Side-chain changes in a minibinder against the ferric uptake regulation protein

A binder for this site on the ferric uptake regulation protein of Lawsonia intracellularis had to accommodate a cluster of positive charges, exposed tyrosine rings and a loop offering backbone hydrogen bonds. The starting design was a helical minibinder of 91 residues. All structures and outcomes below are model predictions, untested by experiment.

Target sequence: MSKKLPGIESILRSFSEHLLNKGLRNTHQRQQIIRTFLSTTGHLTTEEIYHIIKKEDPSLGQATVYRTMKLLCEANLAREVRFSDGIARYEHFNEHHDHLICDTCGINFEFIDPTIEKLQQKYAKQYGFILKSHQLYLYGICPTCQNVSL

Starting binder sequence: SRRARIARFRRLRPRLSPEARRRLRRAAERLIRALNRNGGHPSPEYFRTADEGYQELARRAGEEQADIVDDIAQLVHPMDPAEARRVIRED

Computed backbone of the complex, before any changes:
């Protein structure tokens, strides 16, 4: 049975509850950061999020973006990922993808395979783990970069 | 926006305890050092330093006043190092 993904407004409510539980304000800038993140696709860095919003709100600071993304991750509404360049990026937590990354050009292909999911659960169970999350990165050479070496 | 950040700092500073002002000054100095260690550019250390200073001040004086840590971080990079140094010296 497929798990239904929450909409943007549901995620914003969950974040507001997380902030309230921590005694933190749900400021306009925090809402702006989250709406921008949730409205984009791909894996954005804090710097990329900052530059998108700063055009409309010049008072925004990079540390504010960093802290907001950290709070989203703590609330399980975003996930930090690192590609071969080592730079932290963020993806929507409710869409789980594995990654196939070219070591030469850095192109990222995303995939989901139920067989891989089943194997991960099998080994977690074999070792007595309650599996909470996983990250799978496959590194190699993409077809384009293979042809350049030829 | 530089003026607005400095104006907010000056409005909030009298409401901080001497200990909170000392913590803010120390956080600003750490931010400058983190930039210097990374060739003048933000780094994971820079953002962790800003976040630690923010959290510490939020616990003591509330989150509204802790926002000045983010203002100082923006004054240190990329806005105006001279104003950042002046803000640090005023305490």
């Amino acid at each position: 049975m497929s798990k239904k993904l929450p909409g943007i407004e549901s995620i914003l409510r969950s974040f507001s509850e997380h902030l309230l539980n921590k005694g933190l304000r749900n400021t306009h800038q925090r809402q702006q950061i989250i709406r921008t993140f949730l409205s984009t696709t791909g894996h954005l860095t804090t710097e990329e999020i900052y530059h998108i919003i700063k055009k409309e709100d010049p008072s925004l600071g990079q540390a504010t973006v960093y802290r907001t993304m950290k709070l989203l991750c703590e609330a399980n509404l975003a996930r930090e990922v690192r590609f071969s360049d080592g730079i932290a990026r963020y993806e929507h937590f409710n869409e789980h993808h594995d990654h196939l990354i070219c070591d030469t050009c850095g192109i990222n292909f995303e995939f989901i395979d139920p067989t891989i999911e089943k194997l991960q659960q099998k080994y977690a169970k074999q070792y007595g783990f309650i599996l909470k999350s996983h990250q799978l990165y496959l590194y190699g050479i993409c077809p384009t970069c293979q042809n350049v070496s030829l | 926006s530089r003026r607005a950040r400095i104006a907010r700092f000056r409005r909030l500073r009298p409401r901080l305890s001497p200990e909170a002002r000392r913590r803010l000054r120390r956080a600003a100095e750490r931010l400058i050092r983190a930039l210097n260690r990374n060739g003048g550019h933000p780094s994971p250390e820079y953002f962790r330093t800003a976040d630690e200073g923010y959290q510490e001040l939020a616990r003591r004086a509330g989150e509204e006043q802790a926002d000045i840590v983010d203002d100082i971080a923006q004054l240190v990079h990329p806005m105006d190092p001279a104003e950042a140094r002046r803000v640090i010296r005023e305490d």

In the starting model, binder E63 formed salt bridges with target R25 and R30, binder D67 with target R25, binder D70 with target R67, and binder D51 with target R67 and K70. Binder F47 and Y54 supplied aromatic packing, while binder R5 and Q74 hydrogen-bonded to the target backbone. Every change was made in the binder, and each mutant was compared with the working design, the best one up to that point.

The first mutant carried I72L, at a helix 4 position with no stable target contact. It was inferior by the score. No reliable binding pose emerged, and the contacts did not explain why.

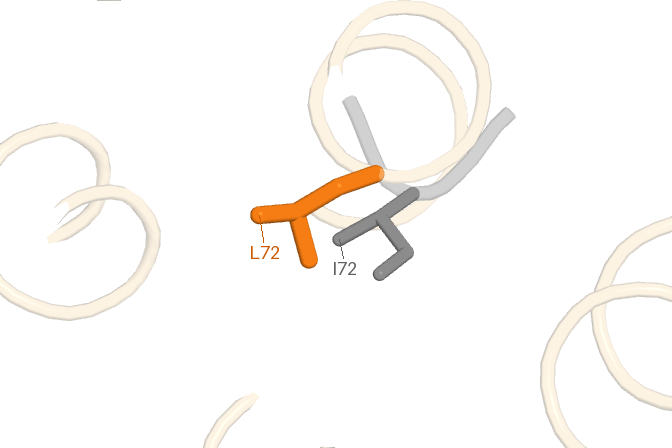
I72L, with no target residue close enough to draw; close-ups show old side chains in gray, new ones in orange and target residues in blue. Each close-up shows one of several predicted models, with close polar atoms joined by dashes; the description keeps to bonds found in a majority of the models.

F47M and E63D were tested together. F47, in helix 3, lay against target Q62, A63 and Y66, while E63, in helix 4, packed on target L24 and R25 and paired with target R25 and R30. The mutant was far inferior by the score, with an uncertain pose. Loss of the flat ring, the shorter reach of aspartate, or both could have been responsible.

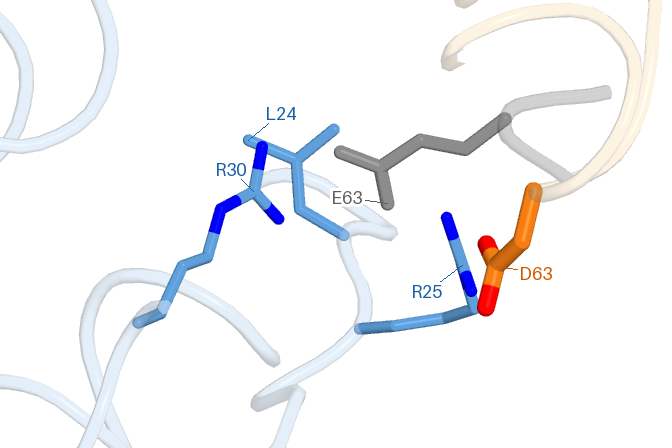
E63D overlaid on the earlier pose, with target L24, R25 and R30.

R48E reversed the charge of a helix 3 residue that grazed target Y66. The score rated this mutant inferior. Although an acid might have suited the nearby target K70, the pose was too uncertain to assign contacts.

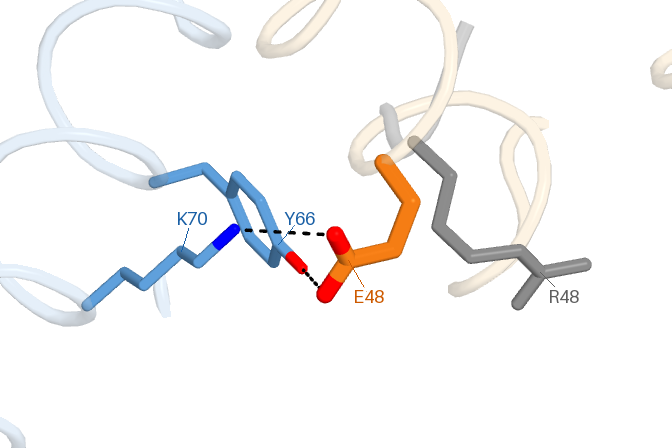
R48E with target Y66 and K70.

P42L replaced a loop proline in slight contact with target Q62. By the score, the result was far inferior. No dependable pose was found, perhaps because proline's rigid ring had helped to position the following helix.

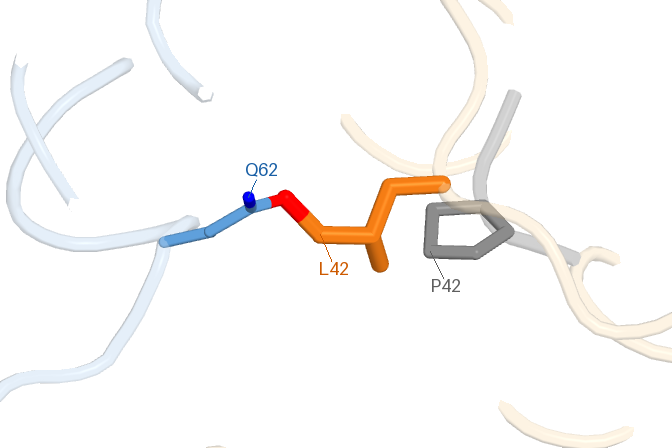
P42L with target Q62.

H77I altered a helix 4 residue that also brushed target Q62. This mutant was superior by the score and became the working design. I77 made no stable target contact, and the backbone hydrogen bond from binder A50 to target R67 disappeared, so the contacts left the gain unexplained.

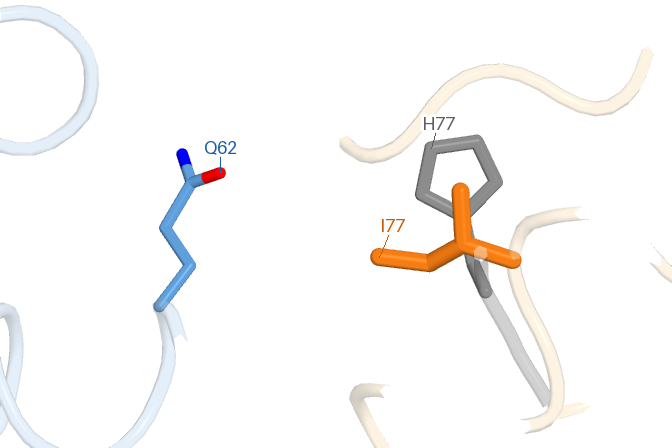
H77I with target Q62.

A50M lengthened a helix 3 side chain that lightly touched target A63 and R67. The mutant proved far inferior by the score. Its pose was unresolved, possibly because methionine crowded a space that had accommodated alanine.

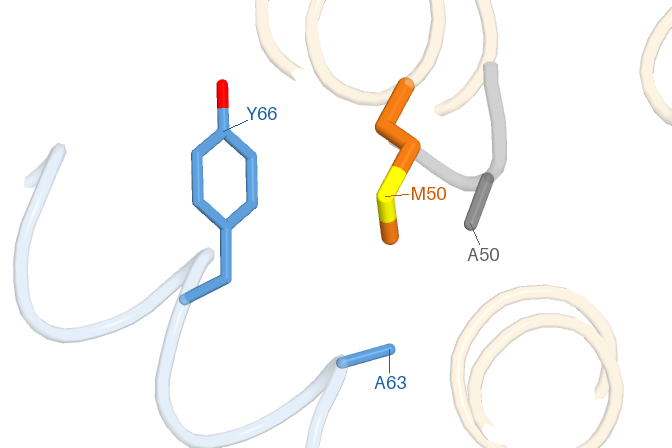
A50M with target A63 and Y66.

P44R was combined with R48E in helix 3, where P44 had no stable target contact and R48 grazed target Y66. The pair was superior by the score, and both changes were carried forward. R44 formed a salt bridge with target E80 and packed against target R82 despite their like charges. E48 packed on and hydrogen-bonded to target Y66 and paired with target K70. Binder F47 gained contact with target T46 and binder A50 regained its hydrogen bond, while binder D51 left target Y66. Complementary charges probably helped, but neither change could be credited alone: P44R was never isolated, and R48E had been inferior in the starting design.

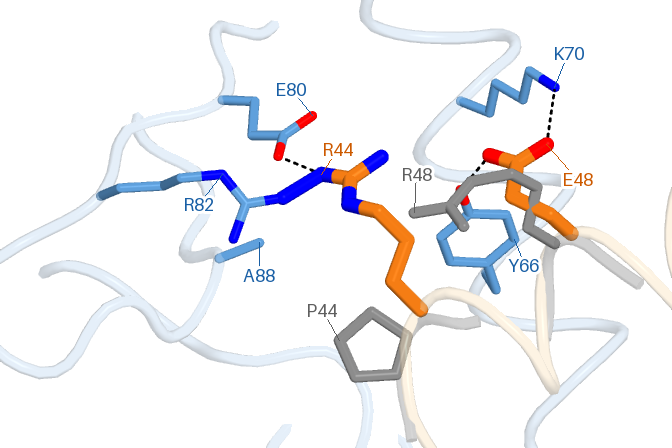
P44R and R48E with target Y66, K70, E80, R82 and A88.

The next mutant joined A28G in helix 2 with D71H in helix 4, neither site being in steady contact with the target. It was far inferior by the score and lacked a credible pose. Glycine may have weakened its helix, or removing an acid may have mattered near this basic surface.

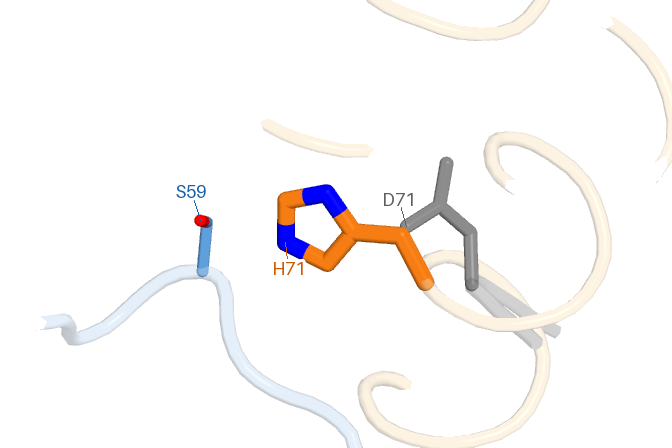
D71H with target S59.

R8V changed a helix 1 arginine that then had no persistent target contact. The score placed the mutant far below the working design. No reliable pose was obtained; valine's low helix propensity may have disturbed the segment carrying binder R5.

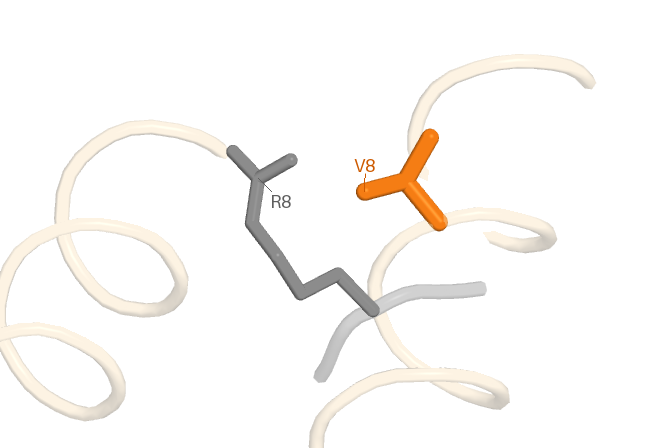
R8V overlaid on the earlier pose, with no target residue close enough to draw.

P14S, further along helix 1, replaced a proline without stable target contacts. This mutant was far inferior by the score. S14 likewise made none, but binder R5 lost its hydrogen bonds to the backbone of target P58, S59 and L60. The proline may have shaped helix 1 so that R5 could reach that loop.

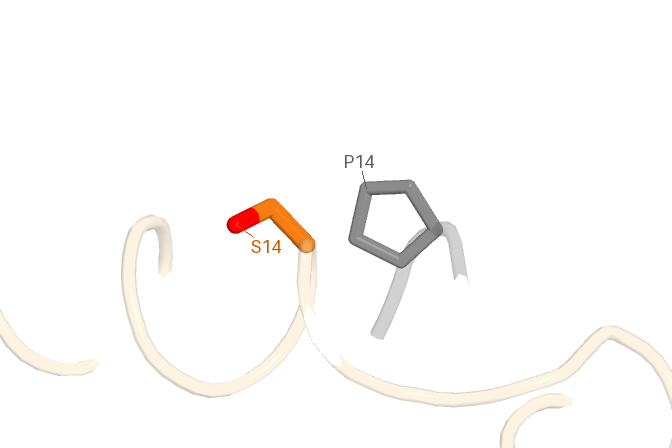
P14S with the old binder overlaid on the new pose and no target residue close enough to draw.

R33E in helix 2 was paired with D71H; neither original residue engaged the target steadily. By the score the combination was far inferior, and its pose was uncertain. The shared presence of D71H in this and the A28G mutant cast suspicion on it without isolating its effect.

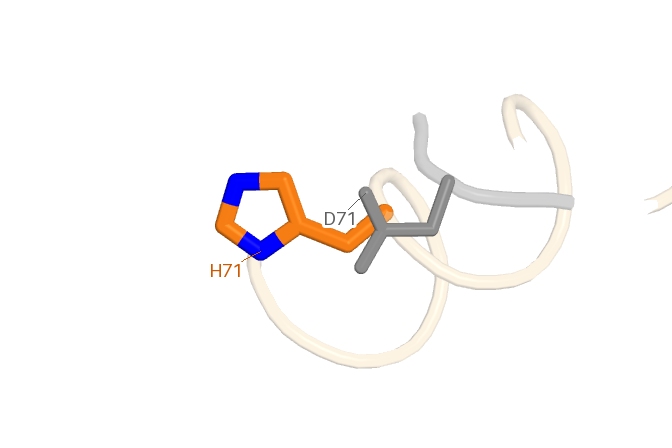
D71H overlaid on the earlier pose, with no target residue close enough to draw.

I72L was tested on the updated working design, where I72 still had no stable target contact. The mutant was about equal by the score and was not kept. L72 made no steady contact either, while binder F47 lost target T46 and binder A50 lost its hydrogen bond. The cost of this change apparently depended on the surrounding sequence.

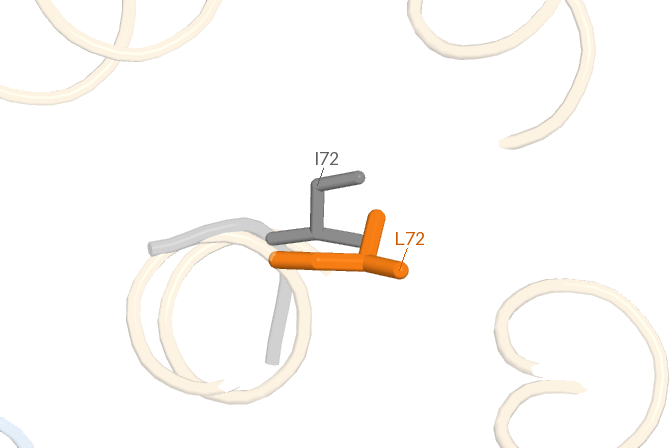
I72L, with no target residue close enough to draw.

R37A and E52A removed charges from helices 2 and 3, at positions with no lasting target contact. The double mutant was far inferior by the score and could not be placed reliably. Interactions within the binder may have been lost, but the target contacts offered no explanation.

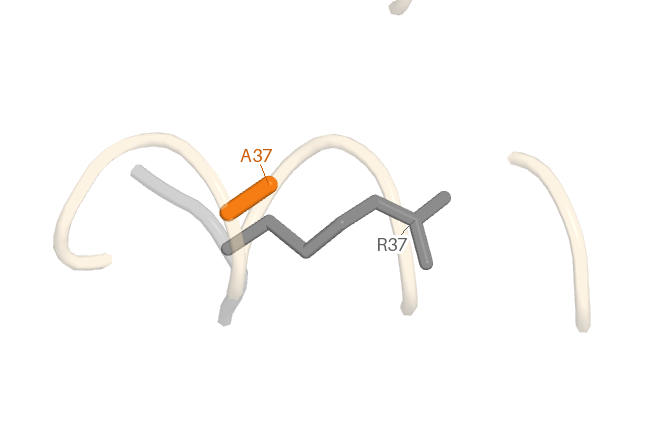
R37A, with no target residue close enough to draw.

D67Q neutralized a helix 4 acid that, in this working design, had no stable target contact. It was inferior by the score. Q67 hydrogen-bonded to target T64, but binder R5 lost its bonds to target P58, S59 and L60, a loss that probably outweighed the new bond.

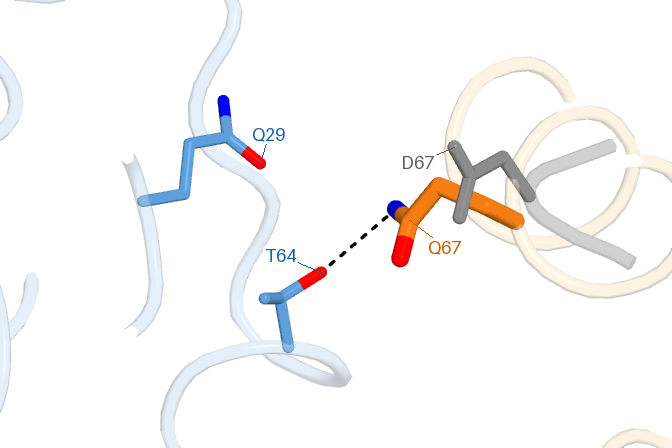
D67Q with target Q29 and T64.

Y54D was combined with E63K. Y54, in helix 3, packed against target R67, and E63 touched target L24, bonded to the backbone of target R25 and paired with target R30. The score ranked this mutant far inferior, and no trustworthy pose remained. Lysine would be expected to repel the target arginines, and aspartate lacked tyrosine's packing surface, but the two effects were not separated.

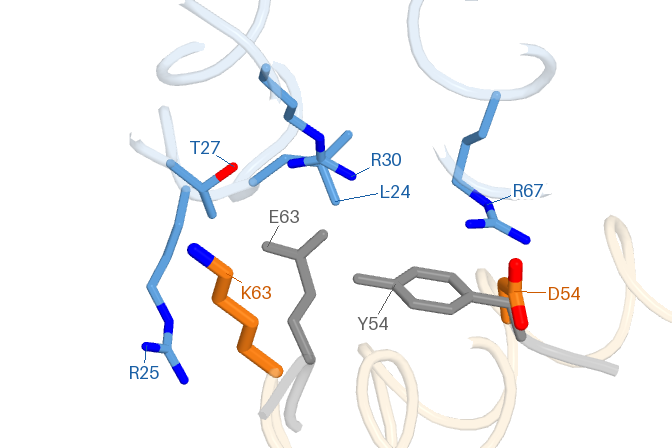
E63K and Y54D overlaid on the earlier pose, with target L24, R25, T27, R30 and R67.

P78D replaced a helix 4 proline that had no stable target contact. Superior by the score, this mutant became the working design. D78 made no steady contact itself. Binder R44 gained packing on target Y66, while hydrogen bonds from binder A50 to target R67 and binder Q74 to target Y50 were lost. A more regular helix or added negative charge may have helped, though the contacts did not settle the cause.

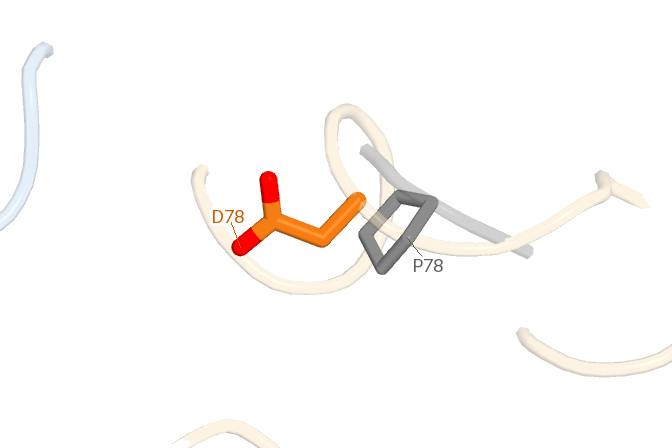
P78D, with no target residue close enough to draw.

P14S was then paired with A34L in helix 2, both at sites without stable target contacts. The mutant was far inferior by the score. Neither new residue engaged the target; binder Q74 regained its bond to target Y50, but binder R5 again lost the target loop. This resembled P14S alone and left the effect of A34L unknown.

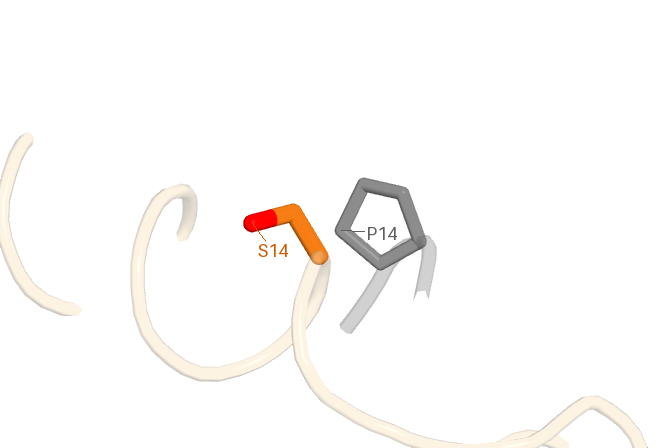
P14S with the old binder overlaid on the new pose and no target residue close enough to draw.

D67Q was applied to the current working design, in which D67 formed a salt bridge with target R25. The result was comparable by the score and was not retained. Q67 only grazed target Q29 and T64, and binder E63 lost its packing and salt bridge with target R25. Binder R5 kept its loop bonds this time, which may explain the milder outcome.

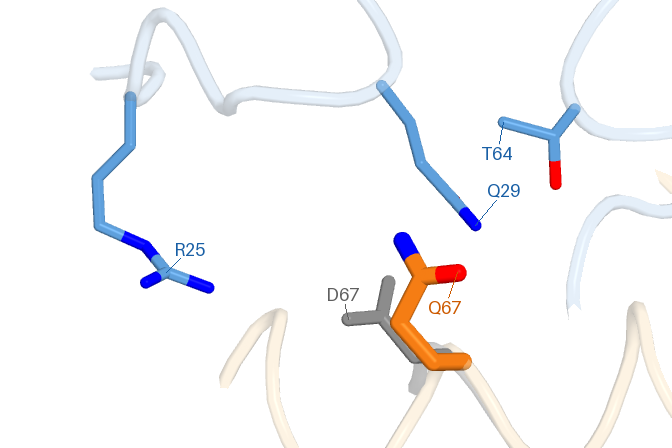
D67Q with target R25, Q29 and T64.

The best design overall carried P44R, R48E, H77I and P78D. It was far superior to the start by the score, and its interface was predicted with confidence.

Final binder sequence: SRRARIARFRRLRPRLSPEARRRLRRAAERLIRALNRNGGHPSREYFETADEGYQELARRAGEEQADIVDDIAQLVIDMDPAEARRVIRED

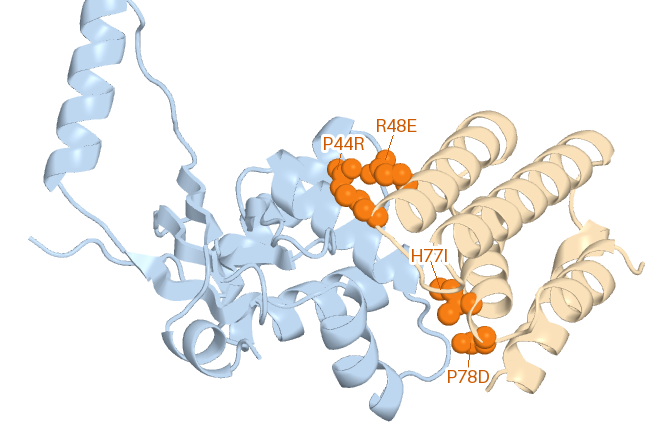
The final complex, with the target in pale blue, the binder in pale orange and side chains that differ from the start as orange spheres.

Overall, the predictions favored a binder that met the target's basic residues with acids: E63 for target R25 and R30, D70 for target R67, D51 for target R67 and K70, and E48 for target K70, the last in company with binder R44 facing target E80. The acid at binder position 67 appeared less critical. The favored designs kept aromatic side chains at binder F47, against target T46, Q62, A63 and Y66, and at binder Y54, against target R67. Binder R5 held the backbone of target P58 to L60, joined by binder R8 at target S59 in the final model, and binder Q74 bonded to the backbone of target Q62.

The predictions also favored keeping binder P14, P42 and a small residue at position 50, with isoleucine at 77 and aspartate at 78. They disfavored valine at binder position 8, paired changes that removed an interface ring while shortening or reversing E63, and any change accompanied by release of R5 from the target loop. Lack of a target contact did not make a position safe to change.